# Reading a binder interface on ribonuclease P protein component

The target is the ribonuclease P protein component from Dermabacteraceae, possibly one domain of it.

Target sequence: MIVHLAVLSSPEVKRIQEEPRVGFVVSKKVGNSVVRSRTKRRLREIMRARLDSLPAYASVIVRTRAGINEIDHDTLVGEVDSALASALRKLERRTAKKEGAQG

Starting binder, 90 residues: GDEDEDSLLEIFIVRPLVSPDKYPFAVVSGLEDEELGKDFSSAEEAEAFLSKLREKAGDNFDNFFDSIGEGDVSEELFDKMMNAIKKELQ

Modelled complex:
């Protein structure tokens, strides 16, 4: 958590309860500035629809690889959902281990 | 190599405290073999870690987190910060 520690120390965190934040890293290998802006916009809309499913206090970073600009919307949604589910599962397993040890 | 290369994107989830008595630092990703993270026993230890990371990363630290809030993080800045985090956790 580099982002988590910053959130804990910032005045905004002390004032608000834990709204998740999403940042996008769109590689230059994805294409020119027009292609990258379109890719970011597509991903932003998909993630906006999923904000309610993100953990409290989380910072979520979506990093792209080459080729992502070439896929249709349904495939892109599938890629996002797969990656998000995998990351959330890892986080859930970490939390479950701690609950078991404390329980 | 197809496990890591099958995905067209990677999602990193960084989650702070789960409860008032825990100060976890974790970066998880579905593609990475290892979770990056550290659990601190106090807020003071967590703040000391953050302070040291800021010192080593310089302007990259604040720029990175400001970028996440703005929703657009440069690839160069992301790579620099992930490297800095990995070094500090070692």
């Amino acid at each position: 958590m580099i982002v988590h520690l910053a959130v804990l120390s910032s005045p905004e965190v002390k004032r608000i309860q834990e709204e998740p934040r999403v940042g996008f890293v769109v590689s230059k290998k994805v294409g020119n500035s027009v292609v990258r802006s379109r890719t970011k916009r597509r991903l932003r809309e998909i993630m906006r629809a999923r904000l309610d499913s993100l953990p409290a206090y989380a910072s979520v970073i979506v990093r792209t690889r080459a080729g992502i600009n070439e896929i249709d919307h349904d495939t892109l949604v599938g890629e996002v959902d797969s990656a998000l589910a995998s990351a959330l599962r890892k986080l859930e397993r970490r939390t479950a281990k701690k609950e078991g040890a404390q329980g | 190599g197809d496990e890591d290369e099958d995905s067209l994107l990677e999602i990193f989830i960084v989650r702070p405290l789960v409860s008032p008595d825990k100060y976890p630092f974790a970066v998880v990703s579905g593609l990475e073999d290892e979770e990056l993270g550290k659990d601190f026993s106090s807020a003071e230890e967590a703040e000391a870690f953050l302070s040291k990371l800021r010192e080593k990363a310089g302007d990259n630290f604040d720029n990175f987190f400001d970028s996440i809030g703005e929703g657009d993080v440069s690839e160069e800045l992301f790579d620099k910060m992930m490297n800095a985090i990995k070094k500090e956790l070692q």

Every structure and every outcome below is computed: a structure prediction model scores the interface, and no assay has measured binding.

## The first strand and its neighbors

Leu9 lies on the binder's first strand, against the target's Ile68, Glu79 and Val80. Phe64, on the second helix, rests on the target's Ile61. What does L9N/F64M do to the interface?

The double mutant is a far poorer predicted binder, so the template stays as it was. Asn9 now meets the target's Met1 and Arg65 and hydrogen-bonds to Glu79, while Met64 only grazes Gly23 and Ile61. The whole pose shifts, and the binder's Leu8 loses its contacts with the target's Ile68 and Ile71. A polar side chain replacing a greasy one beside Ile68 and Val80 may be part of the cause, but the round cannot separate the two substitutions.

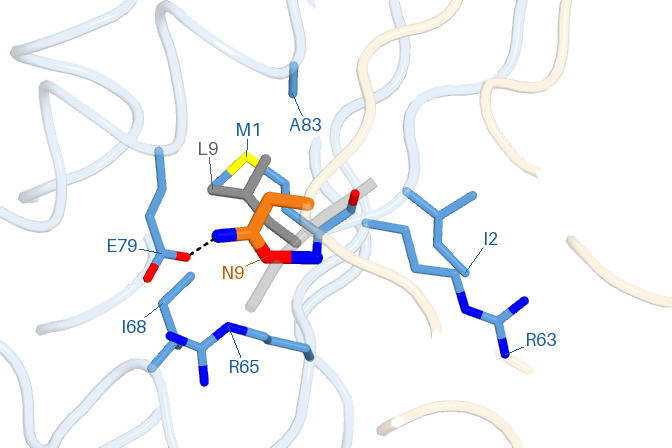
L9N, with the old side chain gray, the new one orange and target residues including Ile68 and Glu79 blue. Here and below, any dashes link polar atoms that lie close in one sampled model; some don't hold up in repeat predictions, and the text doesn't count them.

Further along the same strand, the binder's Arg15 touches the target's His4 and Leu91. Lys22, in the loop that follows, has no steady target contact. How does R15H/K22R compare with the template?

It is a better predicted binder, and both substitutions are carried forward. The side chain of His15 hydrogen-bonds to the backbone of the target's Ala56 and lies against Ala58 and Leu91. Arg22 comes only lightly near Thr95 and Lys98. Histidine can pair a polar contact with a flat aromatic one, which probably suits this mixed spot, though Arg22 may contribute too.

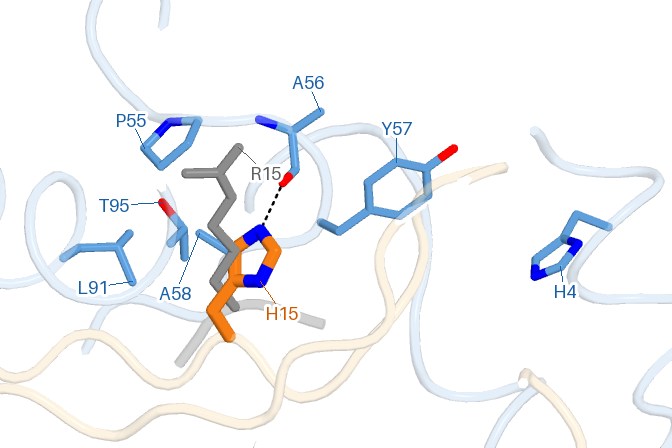
R15H, near the target's Ala56, Ala58 and Leu91.

Phe12 pairs backbone to backbone with the target's Ile61 and lays its ring on Arg63. Leu17, near the strand's end, just reaches the target's Leu8. What follows from F12K/L17M?

This version is a poorer predicted binder and is set aside. Lys12 keeps the backbone pairing but gives up the contact with Arg63; Met17 picks up Thr95. A likely reason is that lysine brings a positive charge close to the target's positive Arg63, although Met17 changed in the same round.

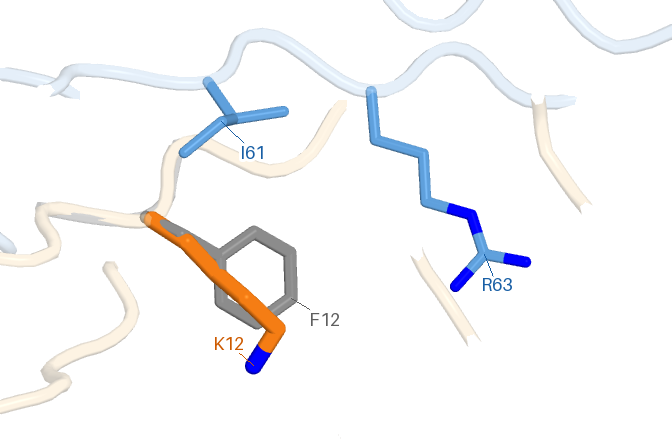
F12K, beside the target's Ile61 and Arg63.

## The loop at residue 22 and the third strand

Arg22 of the binder sits lightly by the target's Thr95 and Lys98. Gly37, on the third strand, makes a backbone hydrogen bond to Arg94. What becomes of these contacts in R22K/G37L?

Scored against the template, the pair is a poorer predicted binder, and neither substitution is kept. Lys22 has no steady contact. Leu37 touches Arg94, but the hydrogen bond from position 37 is gone. That loss may matter, yet the pose also shifts, so the contacts do not settle the cause.

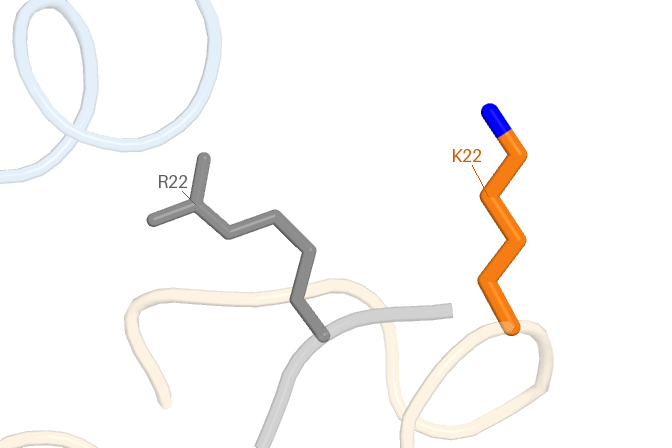
R22K, with the old binder laid onto the new pose; no target residue is close enough to be drawn.

## Acidic positions and the middle of the first strand

Glu10 pairs through its backbone with the target's Arg63. Asp72, in the loop after the second helix, forms a salt bridge with Lys40. What is the effect of E10S/D72N?

The result is a poorer predicted binder, and the template does not change. Ser10 preserves the backbone pairing, whereas Asn72 merely brushes Phe24 and Lys40, with no salt bridge. Each substitution removes a negative charge near a basic target residue, which plausibly weakens the attraction; how much each contributes is unknown.

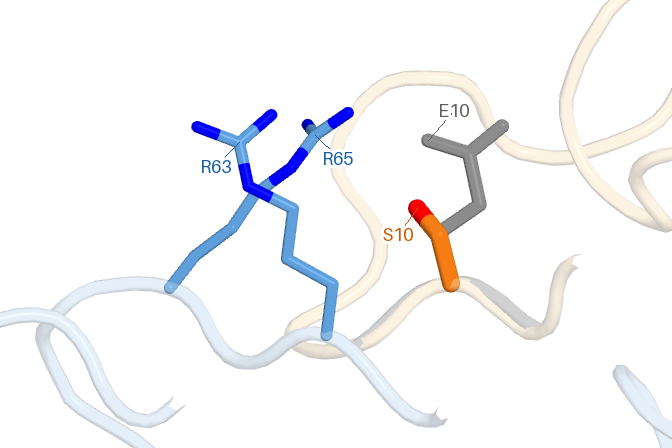
E10S, near the target's Arg63 and Arg65.

Val14, mid-strand, is held by backbone hydrogen bonding with the target's Ser59. Valine and threonine are close in size. Is V14T therefore a neutral swap?

No: it is a poorer predicted binder, and Val14 stays. Thr14 keeps the pairing with Ser59 and adds a contact with the target's Ile2, but next door His15 loses both its hydrogen bond to Ala56 and its contact with Ala58. Since the two side chains differ mainly in polarity, the added hydroxyl is the probable culprit.

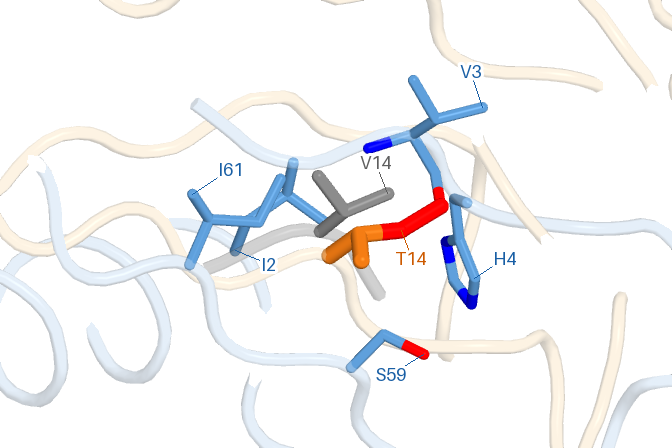
V14T, near the target's Ile2, Val3 and Ser59.

## The loops at residues 8 and 30, and the strand's far end

Just before the first strand, Leu8 pairs with the target's Arg65 through its backbone, makes a backbone hydrogen bond to Glu79, and covers Ile68 and Ile71. Gly30, in another loop, has a backbone hydrogen bond to Ser86. How does L8P/G30S fare?

The new design is a better predicted binder, and both substitutions join the template. Pro8 still pairs with Arg65 and covers Ile68 and Ile71, now touching Glu79 in place of the hydrogen bond. Ser30 reaches Ala83, and its backbone bonds to both Ser86 and Lys90. The binder's Glu35 also gains contacts with Lys90 and Arg93. These additions may explain the gain, but credit cannot be divided between the two.

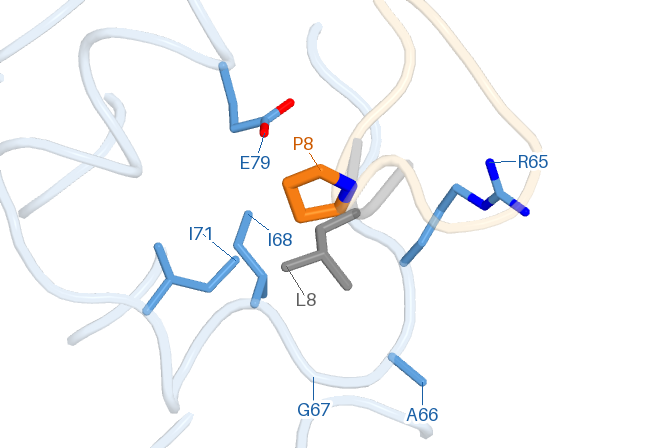
L8P, near the target's Arg65, Ile68, Ile71 and Glu79.

Pro16, toward the end of the first strand, touches the target's Ile16. What does P16M change?

Methionine here makes a better predicted binder, and this single substitution is carried forward. Met16 forms a backbone-to-backbone hydrogen bond with the target's Tyr57. Proline's ring restricts backbone hydrogen bonding and methionine has no such limit, so the new pairing is a reasonable explanation.

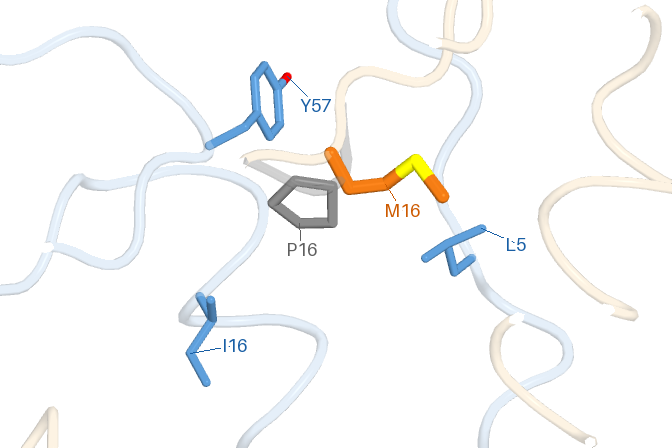
P16M, near the target's Leu5, Ile16 and Tyr57.

## The first strand and the first helix

Phe12 comes up again, paired with the target's Ile61 and resting its side chain on Ile61 and Arg63. Ala43, on the first helix, has no steady target contact. What does F12V/A43R do?

It is about as good a predicted binder as the template, which is retained. Val12 keeps the backbone pairing but not the side-chain contacts. Arg43 hydrogen-bonds to the backbone of the target's Val7 and touches Leu8, and the binder's Glu10 gains a salt bridge with Arg63. Losses and gains may simply offset each other.

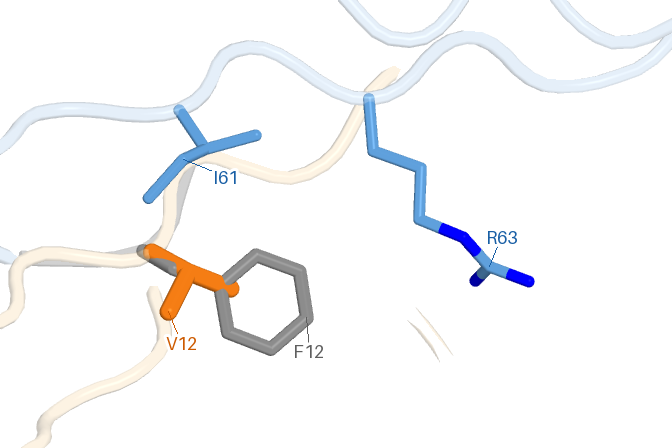
F12V, beside the target's Ile61 and Arg63.

Glu10 pairs with the target's Arg63 by backbone alone, while Ile13 nestles among Val60, Ala87, Leu88 and Leu91. What happens when both become aromatic, as E10W/I13Y?

The outcome is a far poorer predicted binder, and both residues revert. Trp10 keeps its pairing and touches Arg65. Tyr13 still meets Val60, Ala87 and Leu88, adds Leu84, and loses Leu91. A bulkier, partly polar side chain may fit poorly among these nonpolar residues, but the loss of Glu10's charge is tangled up with it.

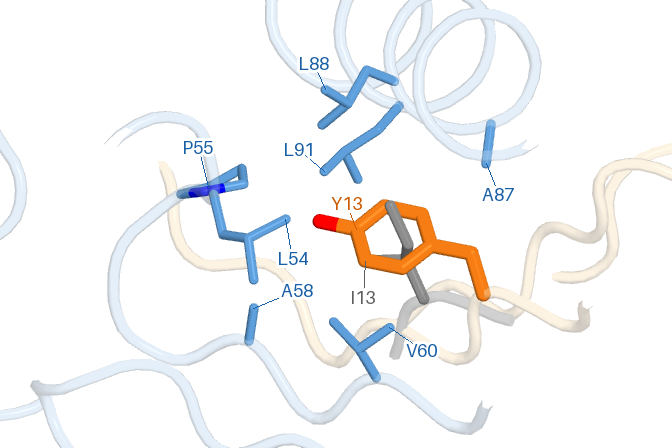
I13Y, near the target's Val60, Ala87, Leu88 and Leu91.

## The second helix's end and the strand's core

Glu70, near the end of the second helix, has no steady contact with the target. Does reversing its charge, E70K, matter?

Hardly: it is an equivalent predicted binder, and Glu70 is retained. Lys70 makes no steady contact either, and the one change noted is that the binder's Val73 no longer touches Gly23. With the side chain away from the target, its charge probably has little influence.

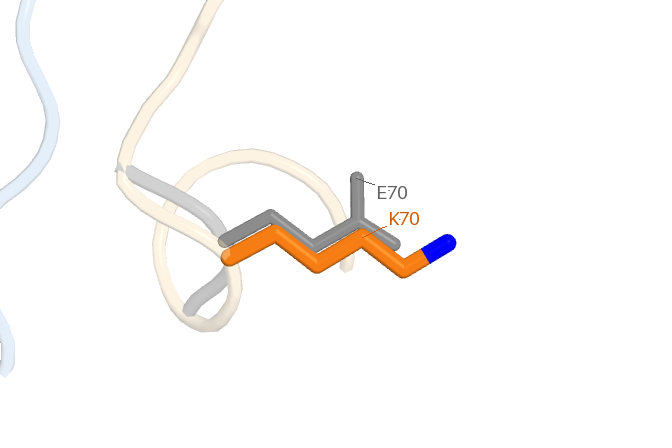
E70K; no target residue is close enough to be drawn.

Ile13 contacts the target's Val60, Ala87, Leu88 and Leu91; Ser74, in the loop before the third helix, only skims Val25. What does I13A/S74K do?

It is a poorer predicted binder, so the template stands. Ala13 has just light contact with Ser59, Val60 and Leu91, and Lys74 has none that lasts. Alanine is probably too small to replace isoleucine's nonpolar cover, though Lys74 may share the blame.

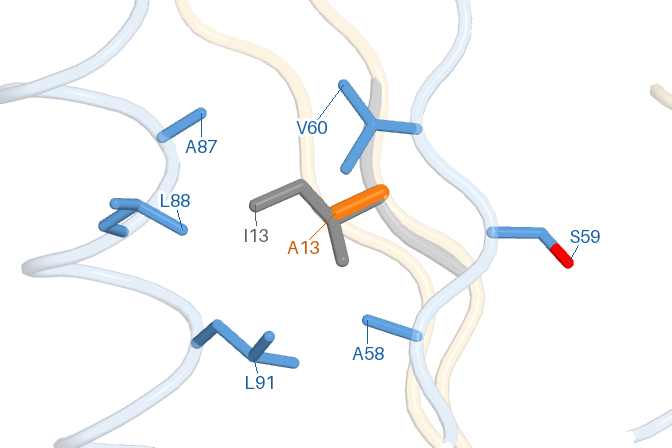
I13A, near the target's Val60, Ala87, Leu88 and Leu91.

## The strand's end and the loop beyond

Met16 holds the target's Tyr57 by backbone pairing. Leu36, on the third strand, lightly meets Arg94. What is the consequence of M16E/L36S?

This is a far poorer predicted binder, and Met16 and Leu36 remain. Glu16 keeps the pairing with Tyr57 and touches Ile16, while Ser36 contacts nothing steadily. Elsewhere, the binder's Glu35 loses its salt bridge with Arg93. A charged side chain against nonpolar Ile16 is a plausible problem, but Ser36 could also contribute.

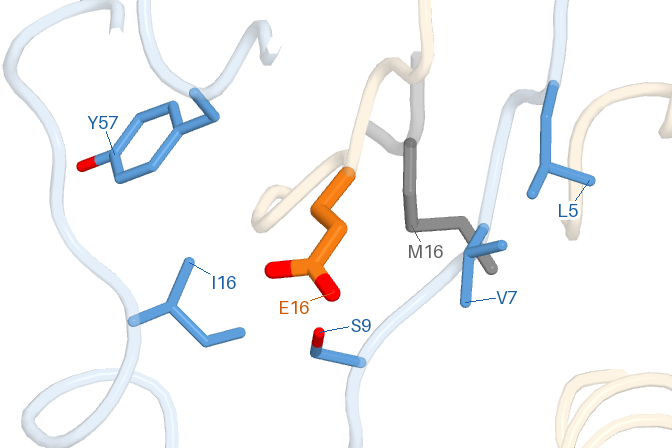
M16E, near the target's Leu5, Ile16 and Tyr57.

Val18, in the loop after the first strand, touches the target's Leu5, and Ala43 has no steady contact. Where does V18P/A43R land?

It is much the same predicted binder as the template, and neither substitution is adopted. Pro18 trades Leu5 for Tyr57, and Arg43 only skims Val3. One nonpolar contact replacing another may account for the small effect.

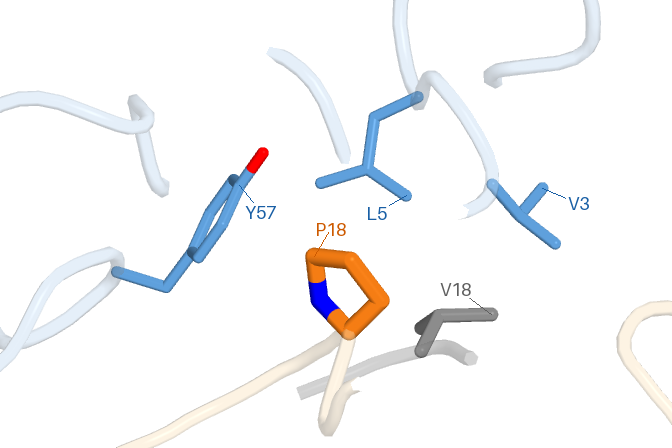
V18P, near the target's Val3, Leu5 and Tyr57.

Val14 again pairs with the target's Ser59, and Ala43 is again free of steady contact. What does V14I/A43R bring?

No clear change: it is a comparable predicted binder, and the template is kept. Ile14 retains the pairing and touches Ile61; Arg43 reaches Leu8. The binder's Arg22, however, loses its hydrogen bond to the backbone of Thr95. Isoleucine stays nonpolar, as valine is, which may be why position 14 accepts it.

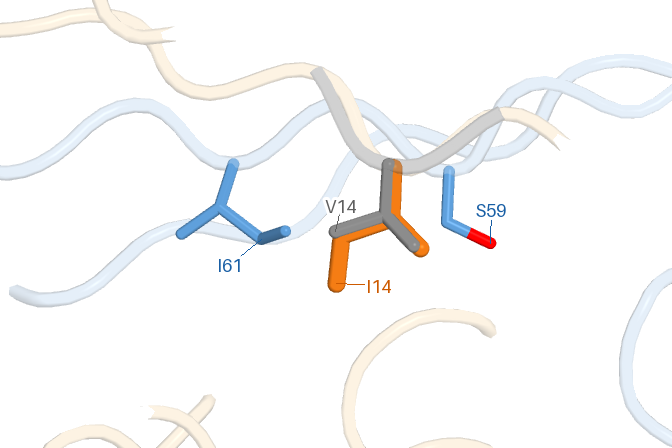
V14I, near the target's Ser59 and Ile61.

Val18 contacts the target's Leu5. With Ala43 left alone, what does V18P do by itself?

Proline alone also gives a predicted binder on a par with the template, so Val18 remains. Pro18 touches Leu8 and Tyr57 in place of Leu5. Both residues offer modest nonpolar surface, which probably makes them interchangeable here.

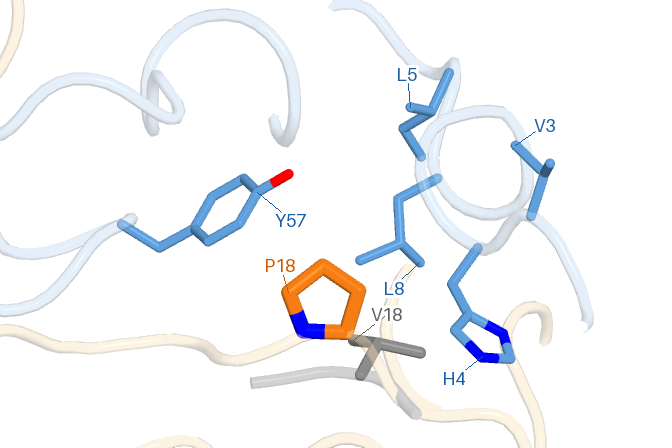
V18P, near the target's Leu5, Leu8 and Tyr57.

## The finished interface

Final design: GDEDEDSPLEIFIVHMLVSPDRYPFAVVSSLEDEELGKDFSSAEEAEAFLSKLREKAGDNFDNFFDSIGEGDVSEELFDKMMNAIKKELQ

The best design is the template reached with P16M. It carries L8P, R15H, P16M, K22R and G30S, and is a far better predicted binder than the starting design.

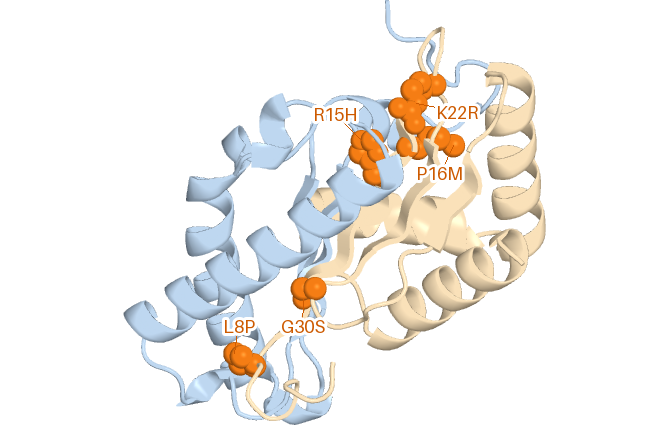
The whole final complex, target pale blue and binder pale orange, with side chains that differ from the start as orange spheres.

## What this target wants from a binder

The predictions favor a first strand that pairs its backbone with the target from Arg65 to Tyr57 and carries nonpolar side chains where the target is nonpolar. Position 13 favors isoleucine among Val60, Ala87, Leu88 and Leu91; the rounds with alanine and tyrosine both scored poorer, each alongside a second substitution. Position 14 favors valine or isoleucine over threonine. Position 16 favors methionine over proline, and glutamate is best avoided there, with the caveat that it was tried only together with L36S. Leucine at 9 looks preferable to asparagine, with similar doubt.

Backbone pairing alone is not enough: it survives in several of the poorer designs. Side chains must also suit their surroundings. Near Arg63, position 12 appears to accept phenylalanine or valine, but lysine is a risk. Histidine at 15, and proline at 8 with serine at 30, belong to favored combinations whose individual shares are unresolved.

Around the target's basic residues, the predictions favor keeping acids, notably Glu10 and Asp72, though neither was tested alone. Positions 18 and 70 tolerate the changes tried, and arginine at 43 brought no net gain in any combination, so effort is better spent on the strand.